Engineer: The target is a secreted protein from Actinomycetes, possibly just one domain of it. The site is largely made of strands, with tyrosines and aliphatic side chains lying among polar and acidic ones. How does a nanobody cover the greasy parts while satisfying the polar groups it takes out of water?

The target sequence is: MVGALVTTIASPAFAGQNASVYCGLTKSDSVGTWNNCGYAQFLSNSIYGVGEELLVVTDLNDDGWSAAVQNYRYDMADPGPYLGIAGGINTDREYRLHMPEGTKIKFRVCPYKVNAGLYTSLCGPWVTGVA

The starting nanobody is: QVQLQESGGGLVQPGGSLRLSCAASGSISGFLPVGWYRQAPGKQREQVATIFRGGFKIYADSVKGRFTISRDNAKNTVYLQMNSLKPEDTAVYYCNADYVSDGGGLVDSWGQGTQVTVSS

Modelled complex:
Amino acid sequence: MVGALVTTIASPAFAGQNASVYCGLTKSDSVGTWNNCGYAQFLSNSIYGVGEELLVVTDLNDDGWSAAVQNYRYDMADPGPYLGIAGGINTDREYRLHMPEGTKIKFRVCPYKVNAGLYTSLCGPWVTGVA
Amino acid sequence: QVQLQESGGGLVQPGGSLRLSCAASGSISGFLPVGWYRQAPGKQREQVATIFRGGFKIYADSVKGRFTISRDNAKNTVYLQMNSLKPEDTAVYYCNADYVSDGGGLVDSWGQGTQVTVSS
């Protein structure tokens, strides 16, 4: 499964700083692309300026599971993991982060329920963003 | 593969307005985020505005309050309304979208760009 898009391609991508990822396509995908669980994007140079990053997660499926972005913050002494959650199909949830320049965030998207936690066998791949 | 085509650029005086359009060759209801980027000569391409599938919008600080991104799924078009234009807004504007391809996998598409020139 190719569930991550690293924006390192020289044509119009934000090389080496932004990253995006999704989950759903290569695991128990019984009907192709509509089994996507969620999508996340890290924006290192967000609208809030240098040192002000965004992590946005979007729920893509109405299957009773939320989309969670599991992330490790390597700018912190306790790097995590931390969770951000978008609950409901076609909803976005944004998290404003404050990361020193050049520090890293590693993240993936997983199905999530409060009583069950992450459905880790259905998570998308890990991807890394750089502040 | 979805193809994107920008239009609506042109020459405008400072303080003027333009509306850019990004027409898609297929349904945009499946786009994850879609956004506008710009590149001035000798500079790196920069994010201008992005709208996520759930409606969350972001704008670069330099355009916040002046530019508005929107999408019209029925017309398969994303818009950038640009008001109170300044000479520093001069650039080629590109639209970009992430989506899941027919065979699976996260891919993106870029348009070819439209020139915006703001000068007296």

Analyst: Its CDR1 lies against the target's Tyr39 and Leu60, CDR2 reaches from Tyr39 to Asp92, and CDR3 covers Tyr22 and residues near the target's N-terminus. Numbering is sequential along each chain, with no antibody scheme. All structures and outcomes here are computed predictions, not measurements. Each trial is compared with the parent, the best design up to that point.

Engineer: The first trial is Arg53Ser + Asp98Asn. In CDR2, Arg53 rests on the target's Leu60 and hydrogen-bonds to Asn90. In CDR3, Asp98 hydrogen-bonds to the target's Ser20 and Tyr39. What happens?

Analyst: The variant ranks far worse, with no reliable placement on the target. Serine lacks arginine's reach, and a neutral amide accepts hydrogen bonds less strongly than a carboxylate. Either could account for the loss.

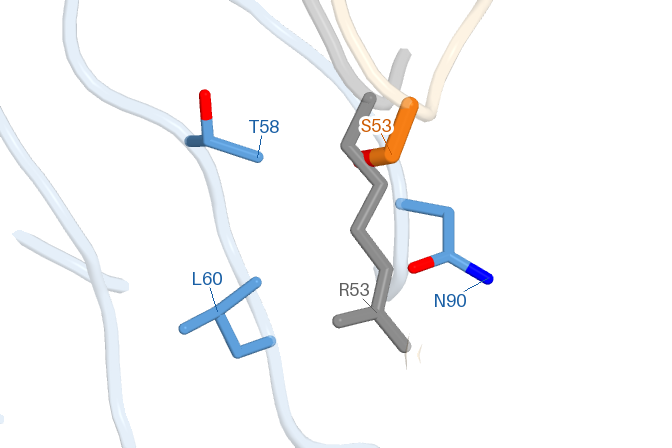
Arg53Ser is overlaid on the parent's pose near the target's Thr58, Leu60 and Asn90, with the old side chain gray, the new one orange and target residues blue. Throughout, dashed lines are the polar contacts of just the one model drawn; the text counts only contacts that most of the models share.

Engineer: What about Phe52Gln + Gly54Leu in CDR2? Phe52 sits against the target's Tyr39, Gln41, Leu43 and Val56, while Gly54 hydrogen-bonds through its backbone to the target's Asp92.

Analyst: Computed binding goes down sharply, and no dependable pose emerges. Glutamine removes an aromatic ring from a largely nonpolar patch, and leucine may crowd or reshape a turn that glycine makes easily.

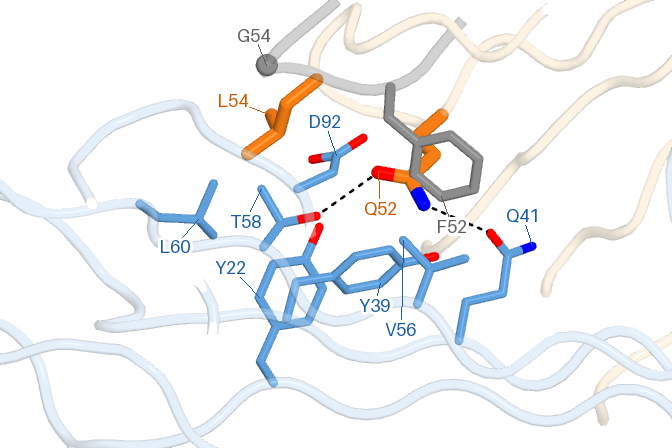
Phe52Gln + Gly54Leu is shown with the target's Tyr39, Gln41, Val56 and Asp92.

Engineer: In CDR3, Gly105 makes a backbone hydrogen bond to the target's Tyr22, and Leu106 nestles among the target's Ala4, Leu5, Ser20, Val21, Tyr22 and Tyr39. How does Gly105Met + Leu106Ile fare?

Analyst: It brings a large predicted loss and an uncertain pose. Isoleucine has leucine's volume but branches closer to the backbone, which may not suit so enclosed a spot. Methionine's added bulk could also be responsible.

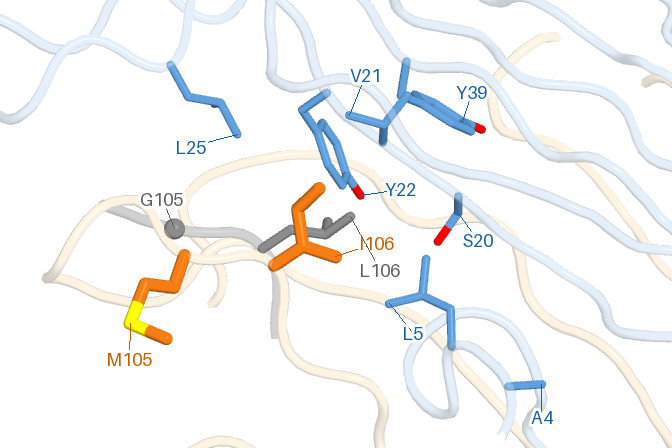
Gly105Met + Leu106Ile appears with the target's Ala4, Leu5, Ser20, Val21, Tyr22 and Tyr39.

Engineer: Consider Phe56Tyr + Ile58Lys in CDR2. Phe56 lies across the target's Val56, Asp92 and Glu94, with a backbone hydrogen bond to Asp92. Ile58 touches the target's Leu43 and Leu54.

Analyst: The predicted effect is strongly negative, leaving no credible arrangement. A charged lysine against leucines is the more obvious suspect, though tyrosine's hydroxyl is not cleared.

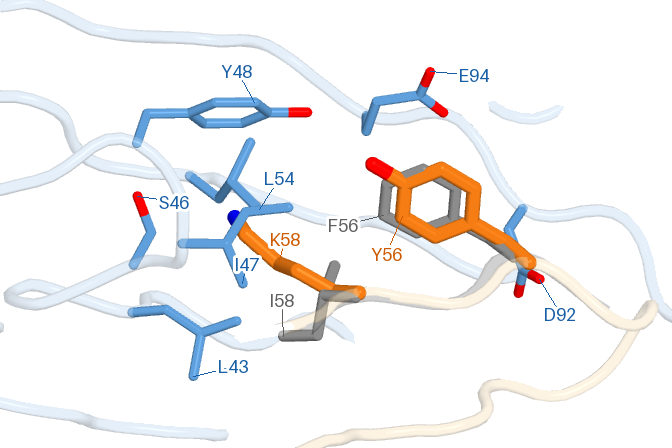
Phe56Tyr + Ile58Lys is overlaid on the parent's pose beside the target's Leu43, Leu54, Asp92 and Glu94.

Engineer: And Gly104Phe + Gly105Leu in CDR3? Gly104 only grazes the target's Tyr22 and Leu25, and Gly105 has its backbone bond to Tyr22.

Analyst: This ranks much worse and cannot be placed with confidence. Replacing both glycines with bulky residues may stop the loop from bending as it needs to beside Leu106.

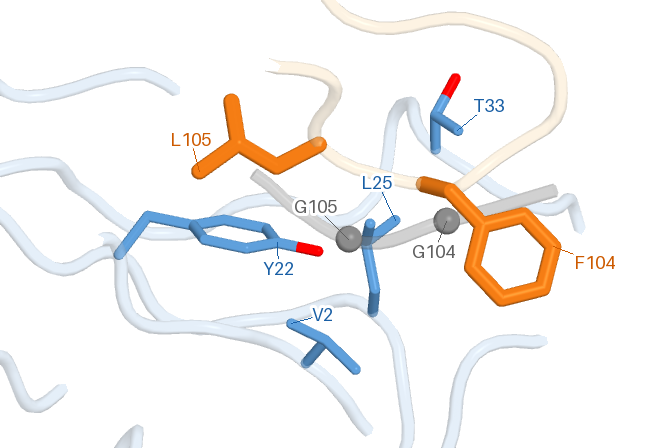
Gly104Phe + Gly105Leu is overlaid on the parent's pose near the target's Val2, Tyr22 and Leu25.

Engineer: Then comes Gly30Ile + Val100Ile. Gly30 in CDR1 has no consistent contact, and Val100 in CDR3 leans on the target's Tyr22.

Analyst: That gives a predicted gain and becomes the parent. Ile30 reaches the target's Asn36 and Leu60, and Ile100 stays on Tyr22, while the binder's Arg53 leaves Leu60. Extra nonpolar coverage probably helps, but the credit cannot be divided between the replacements.

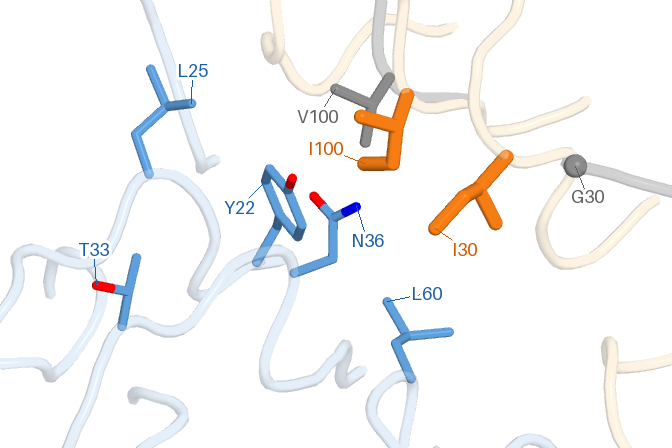
Gly30Ile + Val100Ile is drawn with the target's Tyr22, Asn36 and Leu60.

Engineer: What does Ile30Val + Leu106Asn do? Ile30 has those contacts with Asn36 and Leu60, and Leu106 sits in its pocket, which now includes the target's Gly3.

Analyst: Computed binding falls steeply, and the pose becomes unreliable. Valine trims only a carbon from a position that previously managed with glycine. Burying a polar amide in place of Leu106 is the likelier cause.

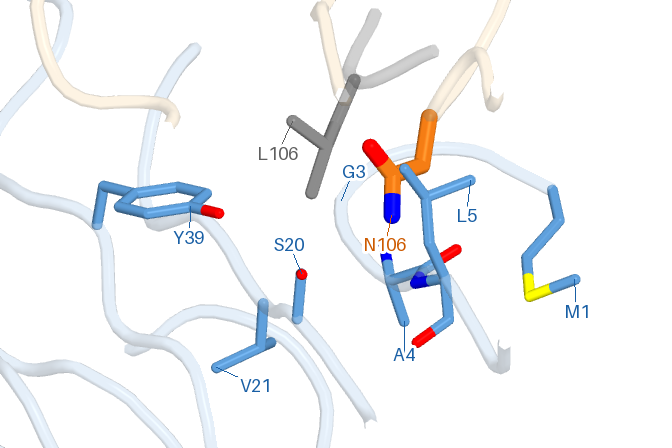
Leu106Asn is overlaid on the parent's pose among the target's Ala4, Leu5, Val21 and Tyr39.

Engineer: How about Phe56Lys + Leu106Trp? In this parent, Phe56 covers the target's Leu54 as well as Val56, Asp92 and Glu94, and Leu106 occupies the same pocket.

Analyst: The result is a large predicted loss, without a trustworthy complex. Lysine might pair with the acids, but it covers the aliphatic residues poorly. Tryptophan may simply be too big for the pocket.

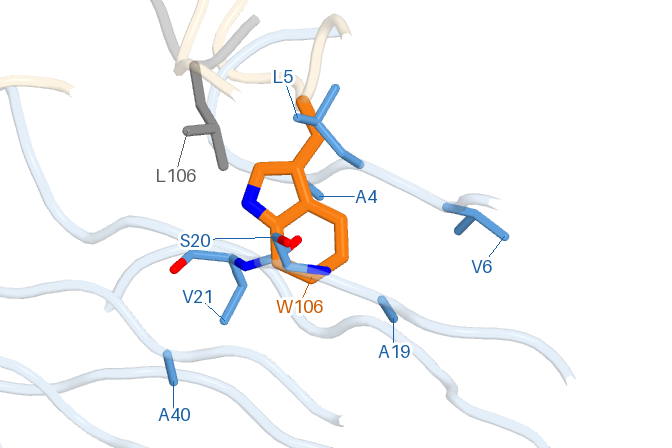
Leu106Trp is overlaid on the parent's pose by the target's Ala4, Leu5, Ser20 and Val21.

Engineer: Next is Pro33Leu + Ile58Val. Pro33 in CDR1 rests on the target's Tyr39, and Ile58 now meets the target's Ile47, Tyr48 and Leu54.

Analyst: It ranks far below the parent, with no settled pose. Both positions stay nonpolar, so shape is the likely issue. Leucine gives up proline's backbone constraint, and valine has less reach than isoleucine.

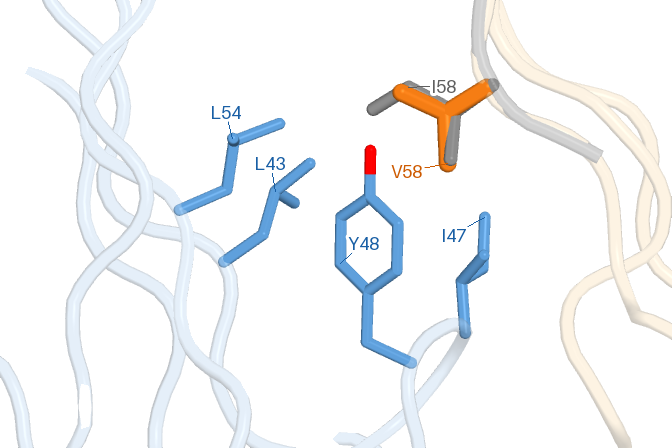
Ile58Val is overlaid on the parent's pose with the target's Leu43, Ile47, Tyr48 and Leu54.

Engineer: And Arg53Lys + Phe56Leu? Arg53 lies against the target's Asn90 and hydrogen-bonds to it, while Phe56 spans the target's Leu54, Val56, Asp92 and Glu94.

Analyst: The predicted effect is negative, and the pose shifts. Lys53 touches the target's Leu60 and Asn90 without the hydrogen bond. Leu56 keeps the ring's contacts, including the backbone bond, except for the target's Leu54. Elsewhere, the binder's Asp61 gains a backbone bond to the target's Ile47, and Ile100 takes over from Ile30 on the target's Asn36. The binder's Phe52 and Leu106 lose the target's Leu43 and Leu5, respectively. Keeping charge and hydrophobicity apparently does not preserve the fit.

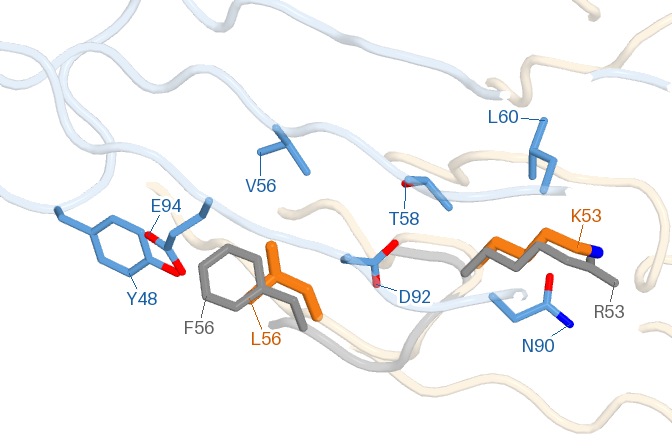
Arg53Lys + Phe56Leu is shown with the target's Val56, Leu60, Asn90, Asp92 and Glu94.

Engineer: What of Pro33Ser + Arg53Lys, which alters the binder's contacts with Tyr39 and Asn90?

Analyst: Computed binding drops a long way, and no convincing pose remains. Lys53 still allows a pose when paired with Leu56, so suspicion falls on Ser33, which is more flexible than proline and offers Tyr39 less nonpolar surface.

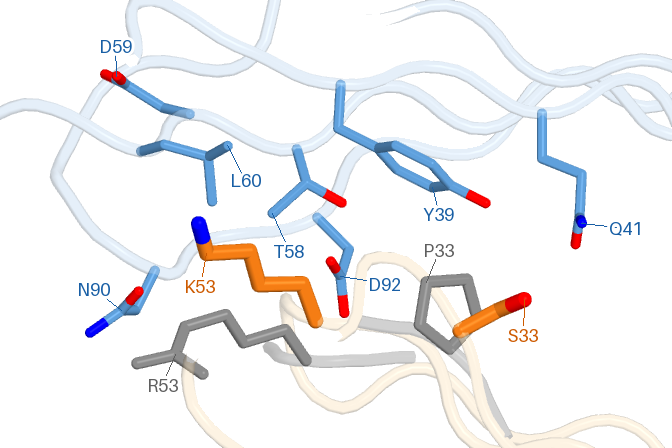
Pro33Ser + Arg53Lys is overlaid on the parent's pose near the target's Tyr39, Leu60 and Asn90.

Engineer: Pro33Leu + Phe56Lys replaces the proline on the target's Tyr39 and the ring over the target's Leu54, Val56, Asp92 and Glu94. Where does it land?

Analyst: Far lower in the ranking, with its placement unresolved. Both replacements appear in earlier heavy losses, always with a partner, so either or both may be harmful. The nearby acids do not rescue this lysine variant.

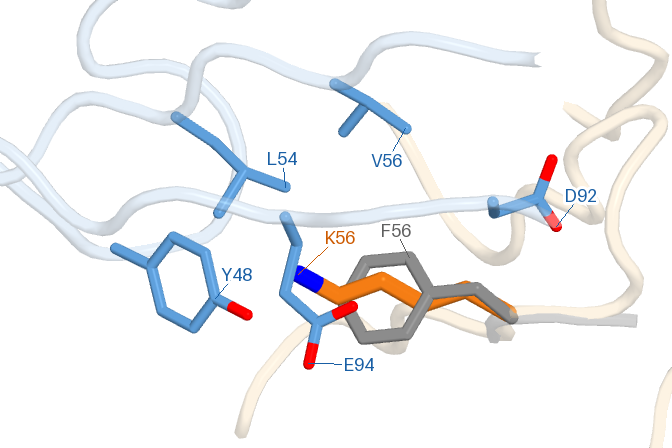
Phe56Lys is overlaid on the parent's pose beside the target's Leu54, Val56, Asp92 and Glu94.

Engineer: Take Pro33Trp + Gly54Arg. Pro33 touches the target's Tyr39, and Gly54 has its backbone bond to the target's Asp92.

Analyst: The predicted loss is large, and the complex is poorly defined. Aromatic stacking and a salt bridge are conceivable, but both would need room, and these compact residues may sit where there is little.

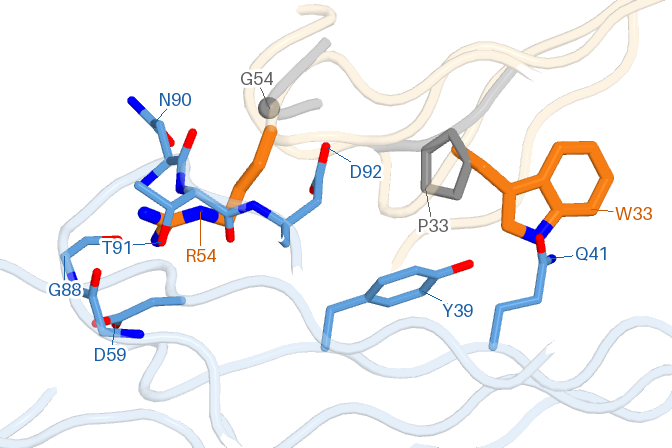
Pro33Trp + Gly54Arg is overlaid on the parent's pose with the target's Tyr39, Gln41, Asn90 and Asp92.

Engineer: What about Phe52Val + Gly54Gln? Phe52 currently contacts the target's Gln41, Leu43 and Val56, and Gly54 still bonds to Asp92.

Analyst: The predicted effect is severely negative, with no firm pose. Valine probably underfills the ring's space. Nonpolar, charged and polar replacements of Gly54 have now all accompanied large losses, suggesting a need for glycine, although none is tested alone.

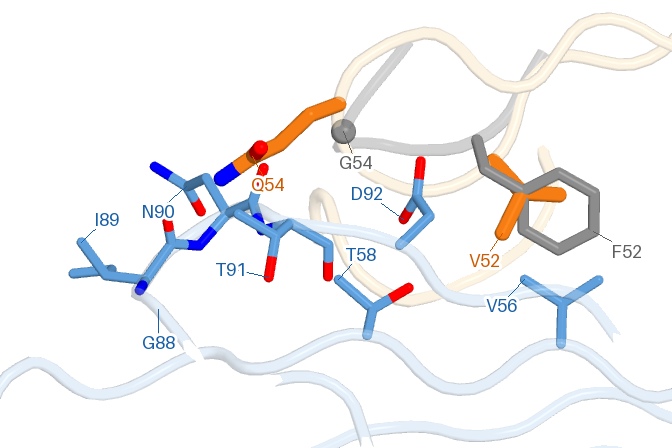
Phe52Val + Gly54Gln is overlaid on the parent's pose near the target's Val56, Thr58, Asn90 and Asp92.

Engineer: Now Ser29Asp + Gly105Asn. Ser29 in CDR1 just brushes the target's Asn36, and in this parent Gly105 only skims the target's Val2.

Analyst: This ranks better and is carried forward as the parent. Asp29 has no persistent contact, and Asn105 only brushes the target's Tyr22. The pose moves: the binder's Arg53 regains Leu60, Ile30 leaves Asn36, and Asp98 loses its bond to Ser20 and its packing on Tyr39. These contacts do not explain the gain. Asparagine can adopt some of glycine's backbone conformations, which may be why it is tolerated.

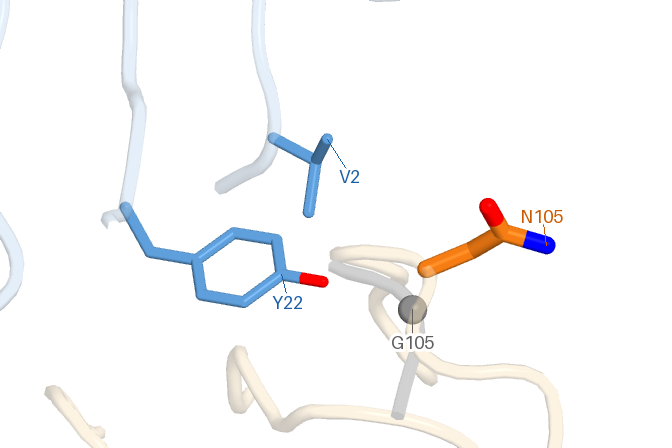
Gly105Asn is drawn with the target's Val2 and Tyr22.

Engineer: How does Asp98Val + Asp108Met do in CDR3? Asp98 still hydrogen-bonds to the target's Tyr39. Asp108, which initially touches the target's Leu5, now has no stable partner.

Analyst: Computed binding goes far down, and the nanobody has no assured position. Valine cannot accept the tyrosine's hydrogen bond. Together with the Asn98 variant, this hints that the carboxylate matters, though methionine may contribute.

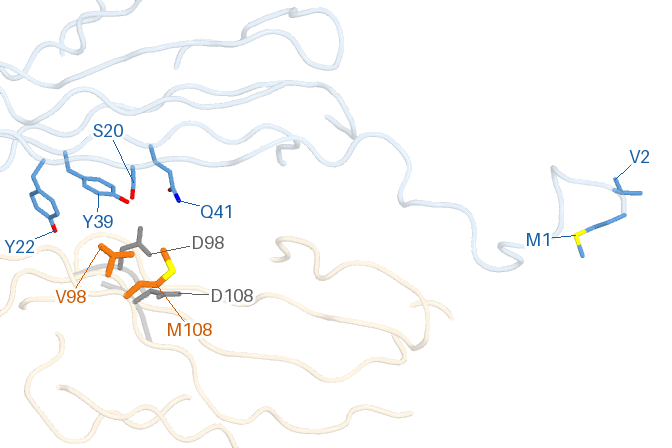
Asp98Val + Asp108Met appears with the target's Ser20, Tyr22, Tyr39 and Gln41.

Engineer: And Phe52Trp + Asp108Asn? Here Phe52 contacts the target's Tyr39, Gln41, Leu43 and Val56, while Asp108 remains unpartnered.

Analyst: The predicted effect is positive, making this the new parent. Trp52 hydrogen-bonds to the target's Gln41 and covers Leu43, Leu54 and Val56, while Asn108 lightly touches the target's Leu5. As the pose adjusts, the binder's Asp29 gains a hydrogen bond to Asn36, Ile30 settles on Asn36 and Leu60, and Arg53 leaves Leu60. An indole offers both a broad face and a hydrogen-bond donor, plausibly suiting this mixed patch, but its effect is not isolated.

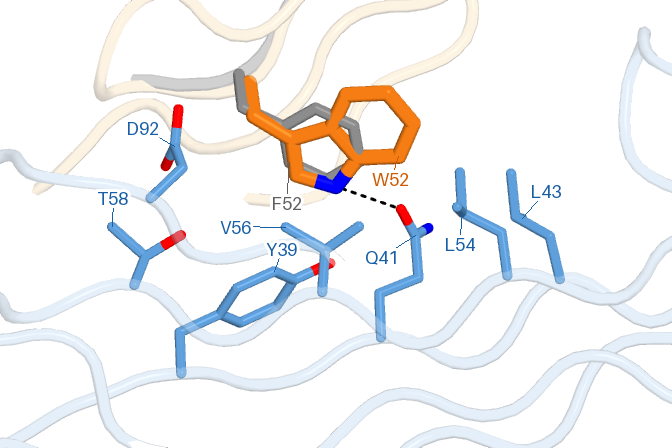
Phe52Trp is shown with the target's Tyr39, Gln41, Leu43, Leu54 and Val56.

Engineer: What happens with Ile30Pro + Asn105Tyr? Ile30 lies on the target's Asn36 and Leu60, and Asn105 makes glancing contact with the target's Val2 and Tyr22.

Analyst: It ranks much worse, with no well-supported pose. Proline may distort CDR1, and tyrosine, like methionine and leucine before it, may be too bulky at position 105.

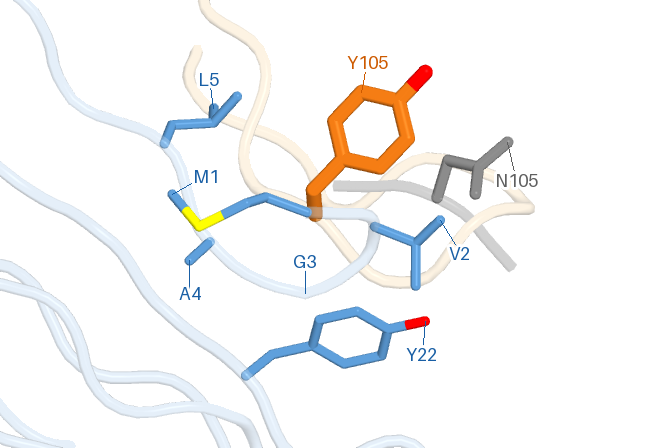
Asn105Tyr is overlaid on the parent's pose near the target's Val2, Leu5 and Tyr22.

Engineer: Which design is best overall?

Analyst: The one carrying Ser29Asp + Gly30Ile + Phe52Trp + Val100Ile + Gly105Asn + Asp108Asn. It ranks far better than the start, and its predicted interface is confident.

Its sequence is: QVQLQESGGGLVQPGGSLRLSCAASGSIDIFLPVGWYRQAPGKQREQVATIWRGGFKIYADSVKGRFTISRDNAKNTVYLQMNSLKPEDTAVYYCNADYISDGGNLVNSWGQGTQVTVSS

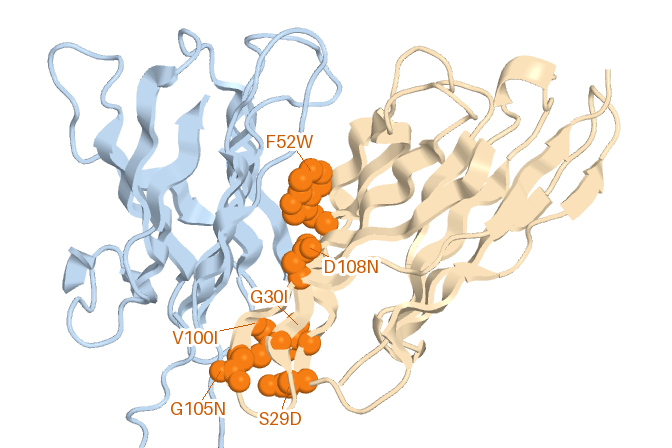
The final complex shows the target in pale blue, the binder in pale orange and side chains that differ from the start as orange spheres.

Engineer: So what does this target want from a binder?

Analyst: The predictions favor closely fitted nonpolar side chains with well-placed hydrogen bonds. In CDR3, that means Leu106 in the pocket around the target's Leu5, Val21 and Tyr39, Ile100 on the target's Tyr22, and Asp98 bonding to the target's Ser20 and Tyr39. Flexible Gly104, whose backbone bonds to Tyr22, is best kept, with asparagine or glycine after it.

In CDR2, they favor Trp52 against the target's Gln41 and neighboring aliphatic residues, Arg53 reaching Asn90, and Ile58 on the target's Ile47, Tyr48 and Leu54. The backbones of Gly54, Gly55 and Phe56 bond to the target's Asp92, with the phenyl ring covering the target's Leu54 and Val56. In CDR1, Ile30, Leu32 and Pro33 together cover the target's Leu60 and Tyr39, and Asp29 bonds to the target's Asn36.

Because every trial pairs replacements, the cautions about single positions are inferences. The predictions argue against losing the binder's Pro33, Gly54 or Asp98, shrinking the ring at 52, putting lysine at 56 or 58, adding bulky hydrophobic residues at 104 and 105, or changing the shape or polarity of Leu106.